The starting design is a 90-residue minibinder that rests a sheet and a helix against a BTB domain-containing protein from the grass family, Poaceae.

Target sequence: MTKQGIDTEVIRVHDMEAEAFEALLSFLYTDTLPEFPGERQSAMNQHLLVAADKYNLERLKLICEDNLCKHIETGTAATILTLAEQHNCNILKKVCTQFLSSPSALKEMVETDGFEHLARSCPSVLKELISKISTST

Starting binder: MRRRRRRRLKNAKGVFEFGNFRLVIFPDGELEVVISRELVEIAEEVIEEKGFDENPSSDDAIPYLREFGDGRVPSEKLVYLAYQLIRRYR

Here is the predicted structure of the unmutated complex.
Amino acid sequence: MTKQGIDTEVIRVHDMEAEAFEALLSFLYTDTLPEFPGERQSAMNQHLLVAADKYNLERLKLICEDNLCKHIETGTAATILTLAEQHNCNILKKVCTQFLSSPSALKEMVETDGFEHLARSCPSVLKELISKISTST
Amino acid sequence: MRRRRRRRLKNAKGVFEFGNFRLVIFPDGELEVVISRELVEIAEEVIEEKGFDENPSSDDAIPYLREFGDGRVPSEKLVYLAYQLIRRYR
């Protein structure tokens, strides 16, 4: 007896947030992204940006970049700037560095865990940011 | 082994059906993606033809994927995702 359809493939995806993958798959079927809860919106769009870049899904990547541009906060700015540099998101990088040109925003960002990661991962971006602030003063 | 996998499936946080895909999400955040036999067979044909760079853009890949189906391809985007999953994680 032939068992057609019994040989499915089970793939373990270990480098992506499961909820981000669910949203990615839903986007491919419906061409829409769900609304994420406010406190999770930035994290979800960051995860989706990484996923879209990894799988080279250009339209999804642009949507995530646009969403992140609209919701930059001092608590997320260092992480977003790191991602923008690492994933070649030039507009997001520009918007993020502009947000951080405020002395109060910069001061708060330096105290975040994201800043330590940014400094280790993208030191040239920090140099650019410091240079921009020095010129404006 | 098999007992451990059956026990782990019983502990799934969520199971979501998306036509050719089933997502099994676990409390530890691990994700299993179950791909239908039809889509796997098409993705394997794409891999055997070696028509793509390691990470082609979807714009470059989709026209190529249309040539594979001859009416068998349910959606070029889904074939593209299945190809990416199999090539990266298998």

The binder's third strand pairs with the backbone of target Glu9 and Ile11. Its first two strands cover the target helix bearing Phe21, Glu22, Leu25 and Tyr29, while its third helix lies across target Phe21, Leu24, Leu28 and Tyr55. All structures and effects on binding here are computed rather than measured, and may be mistaken. Each trial changes the current lead, initially the starting design.

Trial 1 makes p.Arg37Leu and p.Val40Gln in the first helix, with p.Pro56Leu in a loop. The original residues respectively graze target Asp7 and Thr8, touch target Glu9 and hydrogen-bond to target Asn56. Predicted binding is essentially unchanged, and the lead stays. Binder Leu37 finds target Ile6 and binder Gln40 bonds to the target backbone, but the loss of strand pairing at binder Ile35 may offset these gains.

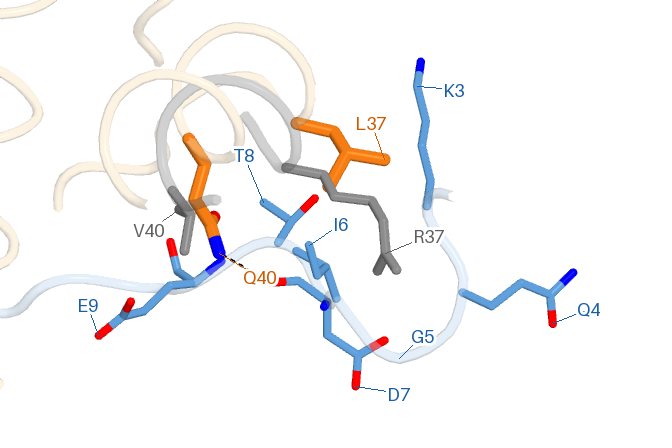
The changes p.Arg37Leu and p.Val40Gln, with old side chains gray, new ones orange and target residues, including Ile6, Asp7 and Glu9, blue. In every panel, a dashed line is a polar contact in that particular model; the discussion ignores those that don't recur across predictions.

Trial 2 combines p.Glu32Asp, p.Ser75Pro and p.Tyr80Leu. In the third strand, Glu32 touches target Val10; loop residue Ser75 has no lasting contact; and Tyr80, in the third helix, meets target Leu57 and the Tyr55 backbone. The set is expected to enhance affinity and becomes the current lead. Binder Asp32 forms a salt bridge with target Arg12, while Pro75 stays clear of the target and Leu80 only skims it. The shorter acid may position its charge better, although its contribution is not isolated.

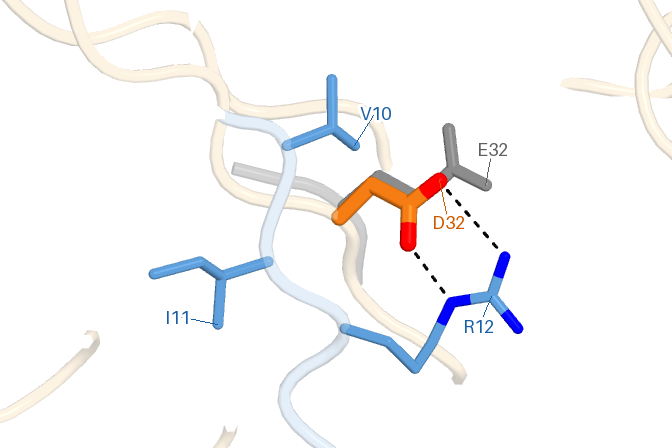
The change p.Glu32Asp beside target Val10, Ile11 and Arg12.

Trial 3 introduces p.Ile35Val, p.Val40Met and p.Lys77Val. Strand residue Ile35 rests on target Ile11, binder Val40 on target Glu9, and third-helix Lys77 on target Leu28, with a salt bridge to target Asp31. The modelled interaction gets much weaker. The binder shifts, its Val35 no longer reaches target Ile11, and the salt bridge disappears. New packing by binder Met40 apparently cannot compensate.

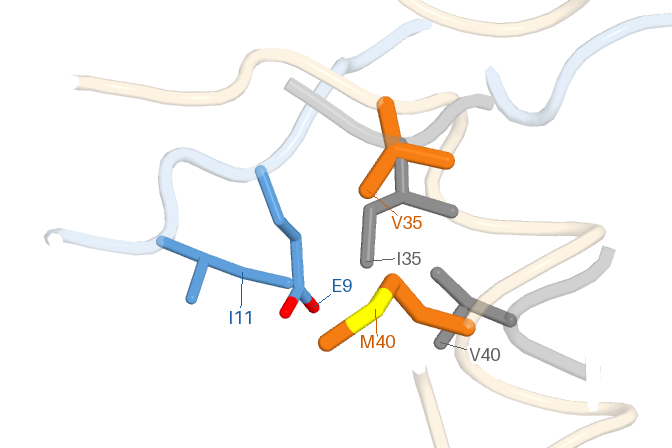
The changes p.Ile35Val and p.Val40Met near target Glu9 and Ile11.

In trial 4, p.Gly29Pro alters a loop that brushes target Ala18, and p.Gln84Glu and p.Leu85Val alter the third helix. Binder Gln84 bonds to the backbone of target Tyr55, and binder Leu85 sits among target Ile11, Phe21 and Tyr55. The combination is predicted to impair binding severely. No reliable bound arrangement emerges, so underfilling of that hydrophobic patch by valine is only one possible cause.

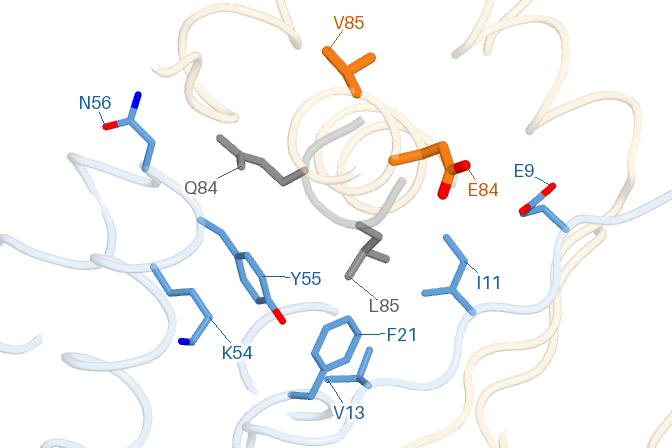
The changes p.Leu85Val and p.Gln84Glu, overlaid on the earlier pose near target Ile11, Phe21 and Tyr55.

Trial 5 tests p.Ile35Leu, p.Leu81Tyr and p.Gln84Asn. Third-helix Leu81 nestles among target Phe21, Leu24, Leu28 and Tyr55, while the other two sites touch target Ile11 and Tyr55. These changes are expected to reduce affinity greatly. Most contacts survive, with binder Tyr81 adding target Leu57 and binder Asn84 lacking the former hydrogen bond. The contacts hardly explain so large an effect, though a bulky, hydroxyl-bearing ring may fit this nonpolar site poorly.

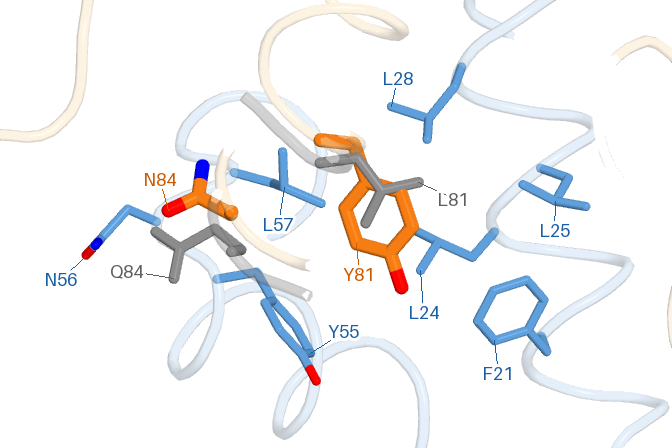
The changes p.Leu81Tyr and p.Gln84Asn against target Phe21, Leu24, Leu28 and Tyr55.

Trial 6 brings together p.Asp32Asn, p.Ile35Met and p.Leu85Ala. The aspartate pairs with target Arg12, and both hydrophobic residues touch target Ile11. Predicted binding falls sharply, and the binder cannot be placed with confidence. Losing the charge and most of the side chain at binder position 85 could both contribute.

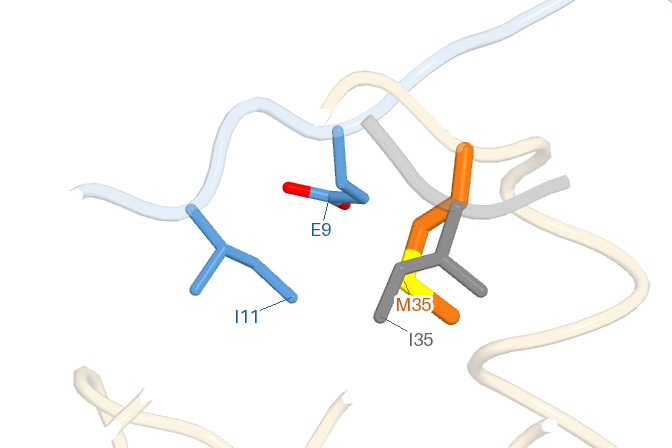
The change p.Ile35Met beside target Glu9 and Ile11.

Trial 7 makes p.Phe18Tyr and p.Phe21Met in the first two strands, plus p.Asn55Ser in a loop. Both phenylalanines cover target Leu25 and Tyr29, while the asparagine grazes target Asn56. The modelled interaction gets weaker. Binder Tyr18 adds a hydrogen bond to target Glu22, but binder Met21 loses target Tyr29, and the serine makes no stable contact. Aromatic packing may be worth more here than an added polar bond.

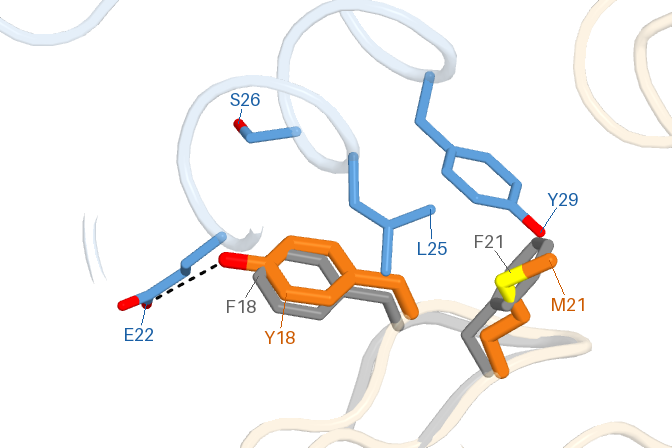
The changes p.Phe18Tyr and p.Phe21Met over target Glu22, Leu25, Ser26 and Tyr29.

Trial 8 joins p.Phe18Leu to p.Ile35Leu and p.Leu81Tyr. Binder Phe18 spans target Glu22, Leu25, Ser26 and Tyr29; the other sites face target Ile11 and the patch around target Leu24. This set is predicted to impair binding greatly. Binder Leu18 gives up target Glu22 and the backbone hydrogen bond to target Tyr29. The two changes shared with trial 5 also come under suspicion, although their effects cannot be separated.

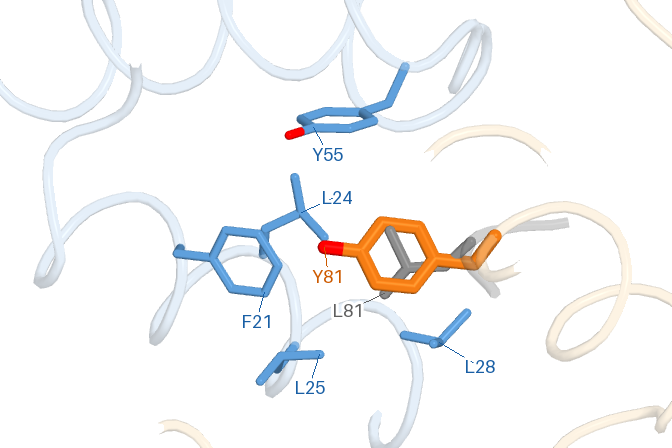
The change p.Leu81Tyr among target Phe21, Leu24, Leu25, Leu28 and Tyr55.

Trial 9 comprises p.Phe18Trp, p.Leu23Lys and p.Leu85Trp. Second-strand Leu23 lies on target Phe21, Glu22 and Leu25, binder Phe18 covers the same helix, and binder Leu85 reaches target Ile11, Phe21 and Tyr55. A large reduction in affinity is expected. The lysine forms a salt bridge with target Glu22 and binder Trp85 hydrogen-bonds to target Tyr55, yet the lysine leaves target Leu25 and both sheet aromatics leave target Tyr29. The polar gains seem not to repay the disturbed packing.

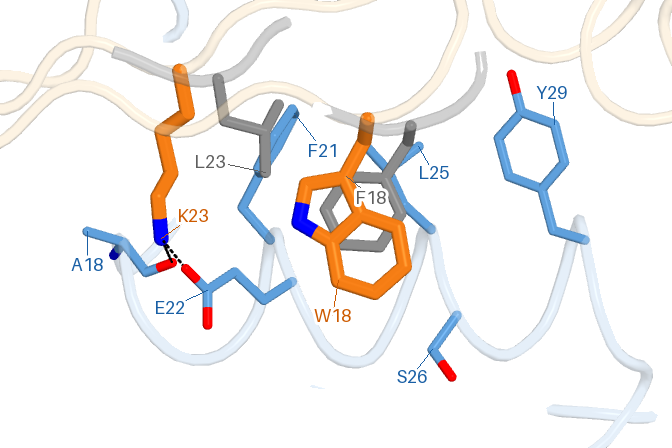
The changes p.Phe18Trp and p.Leu23Lys facing target Phe21, Glu22, Leu25 and Tyr29.

Trial 10 applies p.Leu31Pro, p.Arg37Glu and p.Gln84Asn. Just before the third strand, Leu31 touches target Val13, Ala18 and Phe21; the arginine and glutamine bond to the target backbone at Asp7 and Tyr55, respectively. The changes are predicted to improve binding, and all three enter the current lead. Binder Pro31 keeps the backbone bond to target Val13, binder Glu37 meets target Ile6, and binder Asn84 retains the bond to target Tyr55. Nearby, binder Gly29 gains a backbone bond to target Ala18. Proline restricts backbone motion and may hold this loop in a helpful shape, but the credit belongs to the set.

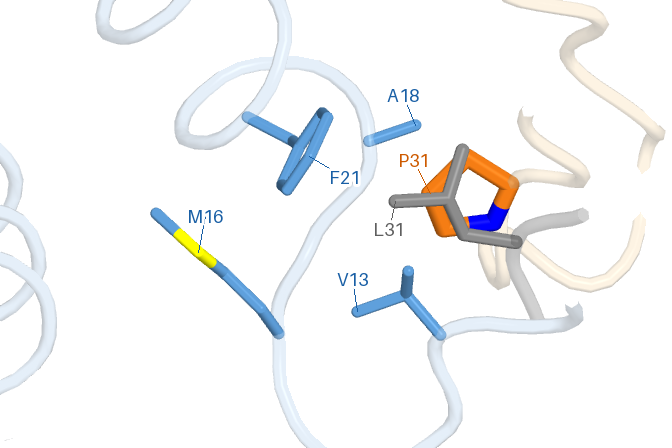
The change p.Leu31Pro near target Val13, Met16, Ala18 and Phe21.

Trial 11 examines p.Glu17Ile, p.Glu30Gln and p.Asn55Asp. First-strand Glu17 has no persistent target partner. In the binder's loops, Glu30 touches target His14, and Asn55 contacts target Asn56 and the Lys54 backbone. The modelled interaction weakens. Binder Gln30 gains a bond to the target His14 backbone, but the bond to target Lys54 is lost, possibly because aspartate lacks the amide hydrogens that asparagine can donate.

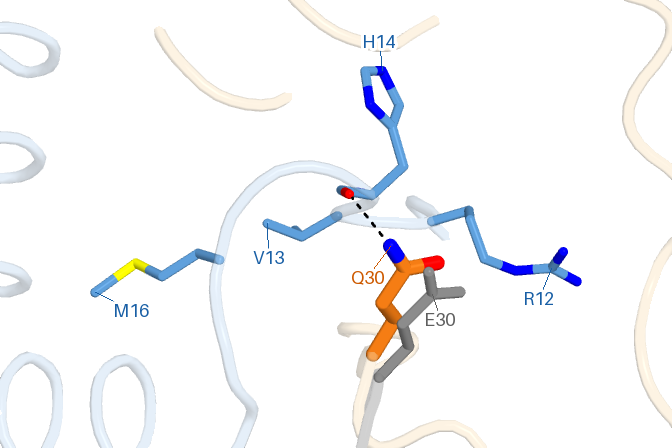
The change p.Glu30Gln beside target Arg12, Val13 and His14.

Trial 12 makes p.Phe16Arg, p.Leu23Pro and p.Leu81Tyr. First-strand Phe16 touches target Glu22, and both leucines contact target Phe21. Expected affinity drops steeply, with no dependable placement of the binder. Proline may disrupt the second strand, and tyrosine may again crowd its site.

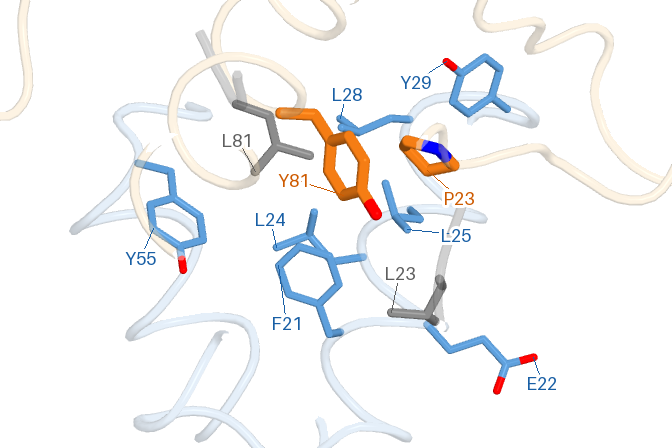
The changes p.Leu81Tyr and p.Leu23Pro, superimposed on the earlier pose near target Phe21, Leu25 and Tyr55.

Trial 13 alters the third helix through p.Leu78Val, p.Leu81Phe and p.Arg88Lys. Both leucines touch target Leu28, and the arginine bonds to the backbone of target Lys54. The modelled interaction gets far weaker. The hydrophobic replacements keep their partners, but binder Lys88 loses the hydrogen bond and puts its positive charge near target Lys54. Repulsion may contribute, as may the bulk of a ring at binder position 81, even without a hydroxyl.

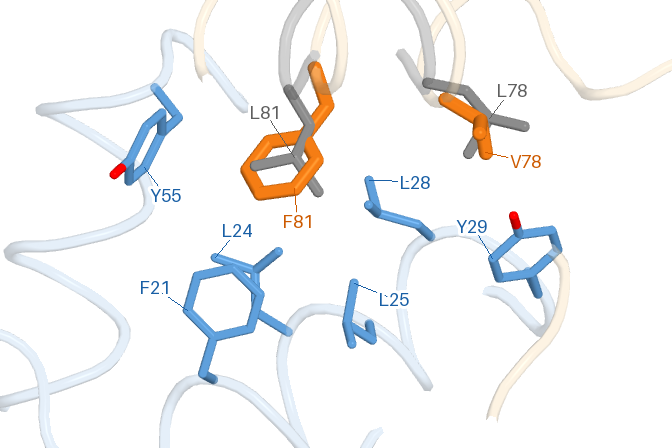
The changes p.Leu81Phe and p.Leu78Val against target Phe21, Leu28, Tyr29 and Tyr55.

Trial 14 combines p.Arg7Leu, p.Phe21Leu and p.Leu80His. The arginine, in a loop, lies against the like-charged target Arg12; the phenylalanine covers target Leu25 and Tyr29; and the leucine touches target Leu57. Together they are expected to reduce affinity substantially. Binder Leu7 reaches target Val10 and binder His80 bonds to the target Tyr55 backbone, but binder Leu21 scarcely reaches its partners. As in trial 7, removing this ring plausibly loosens the sheet's hold.

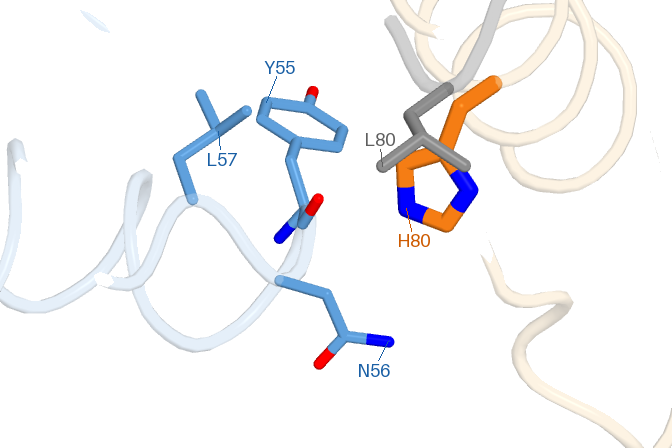
The change p.Leu80His beside target Tyr55, Asn56 and Leu57.

Trial 15 introduces p.Leu23Glu, p.Leu78Phe and p.Arg90Gln. Binder Leu23 covers target Phe21, Glu22 and Leu25, binder Leu78 meets target Leu28 and Tyr29, and the terminal arginine pairs with target Glu9. Binding is predicted to be badly impaired, and no trustworthy pose results. An acid facing hydrophobic residues and target Glu22 is a likely liability, as is removing the salt bridge.

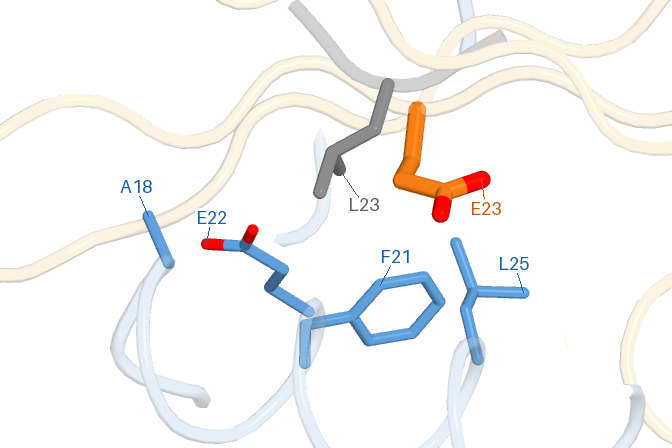
The change p.Leu23Glu, overlaid on the earlier pose near target Phe21, Glu22 and Leu25.

Trial 16 tests p.Leu23Phe, p.Val34Leu and p.Ser57Arg. The leucine rests on target Phe21, Glu22 and Leu25, while strand residue Val34 skims target Thr8 to Val10 and loop residue Ser57 brushes target Asn56. The set is predicted to impair binding. Binder Leu34 meets target Ile6 and Val10, binder Phe23 lies on target Leu25 and Tyr29, and binder Phe16 takes over contacts from its neighbour Phe18. This suggests that the sheet slides along the target helix, perhaps to accommodate the larger ring.

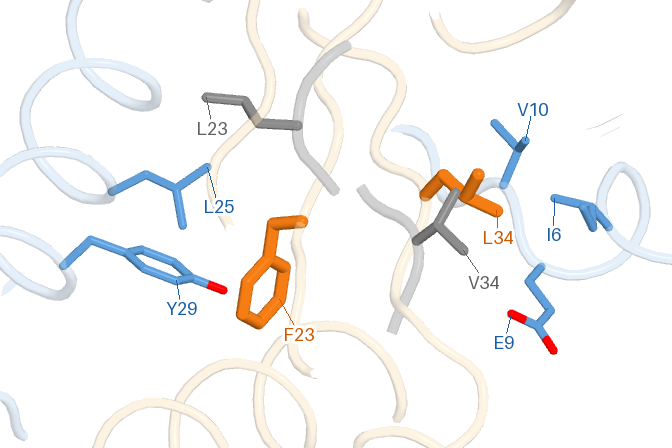
The changes p.Leu23Phe and p.Val34Leu near target Ile6, Val10, Leu25 and Tyr29, with the old binder laid onto the new pose.

The best design is the lead from trial 10, carrying p.Leu31Pro, p.Glu32Asp, p.Arg37Glu, p.Ser75Pro, p.Tyr80Leu and p.Gln84Asn. Its interface is modelled with confidence, and its predicted binding is far better than that of the starting design.

Final binder: MRRRRRRRLKNAKGVFEFGNFRLVIFPDGEPDVVISEELVEIAEEVIEEKGFDENPSSDDAIPYLREFGDGRVPPEKLVLLAYNLIRRYR

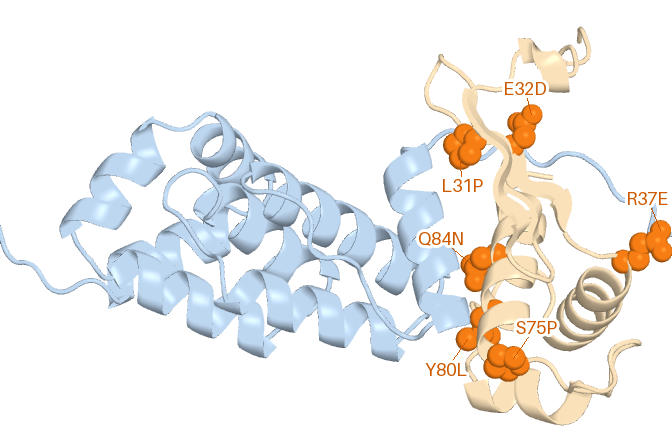
The final complex, with the target pale blue, the binder pale orange and the changed side chains as orange spheres.

For this target, the predictions favor backbone pairing with target Ile11 and Val13 beside a closely fitted hydrophobic surface. On the binder, that means phenylalanines at 18 and 21 over target Leu25 and Tyr29, isoleucine at 35 against target Ile11, and leucines at 23, 78, 81 and 85. Around this core, they favor binder Pro31 in the loop, Asp32 opposite target Arg12, Arg90 opposite target Glu9, and hydrogen-bond donors at binder positions 55, 84 and 88 for the target backbone at Lys54 and Tyr55. Binder Tyr89, never varied, bonds to target Asp15 and Tyr55.

Because the changes come in groups, the cautions for single positions are inferences. The predictions argue against rings at binder position 81, charge, proline or extra bulk at 23, resizing 85, replacing the isoleucine at 35 or the phenylalanines at 18 and 21, and giving up snug hydrophobic packing for an extra polar bond.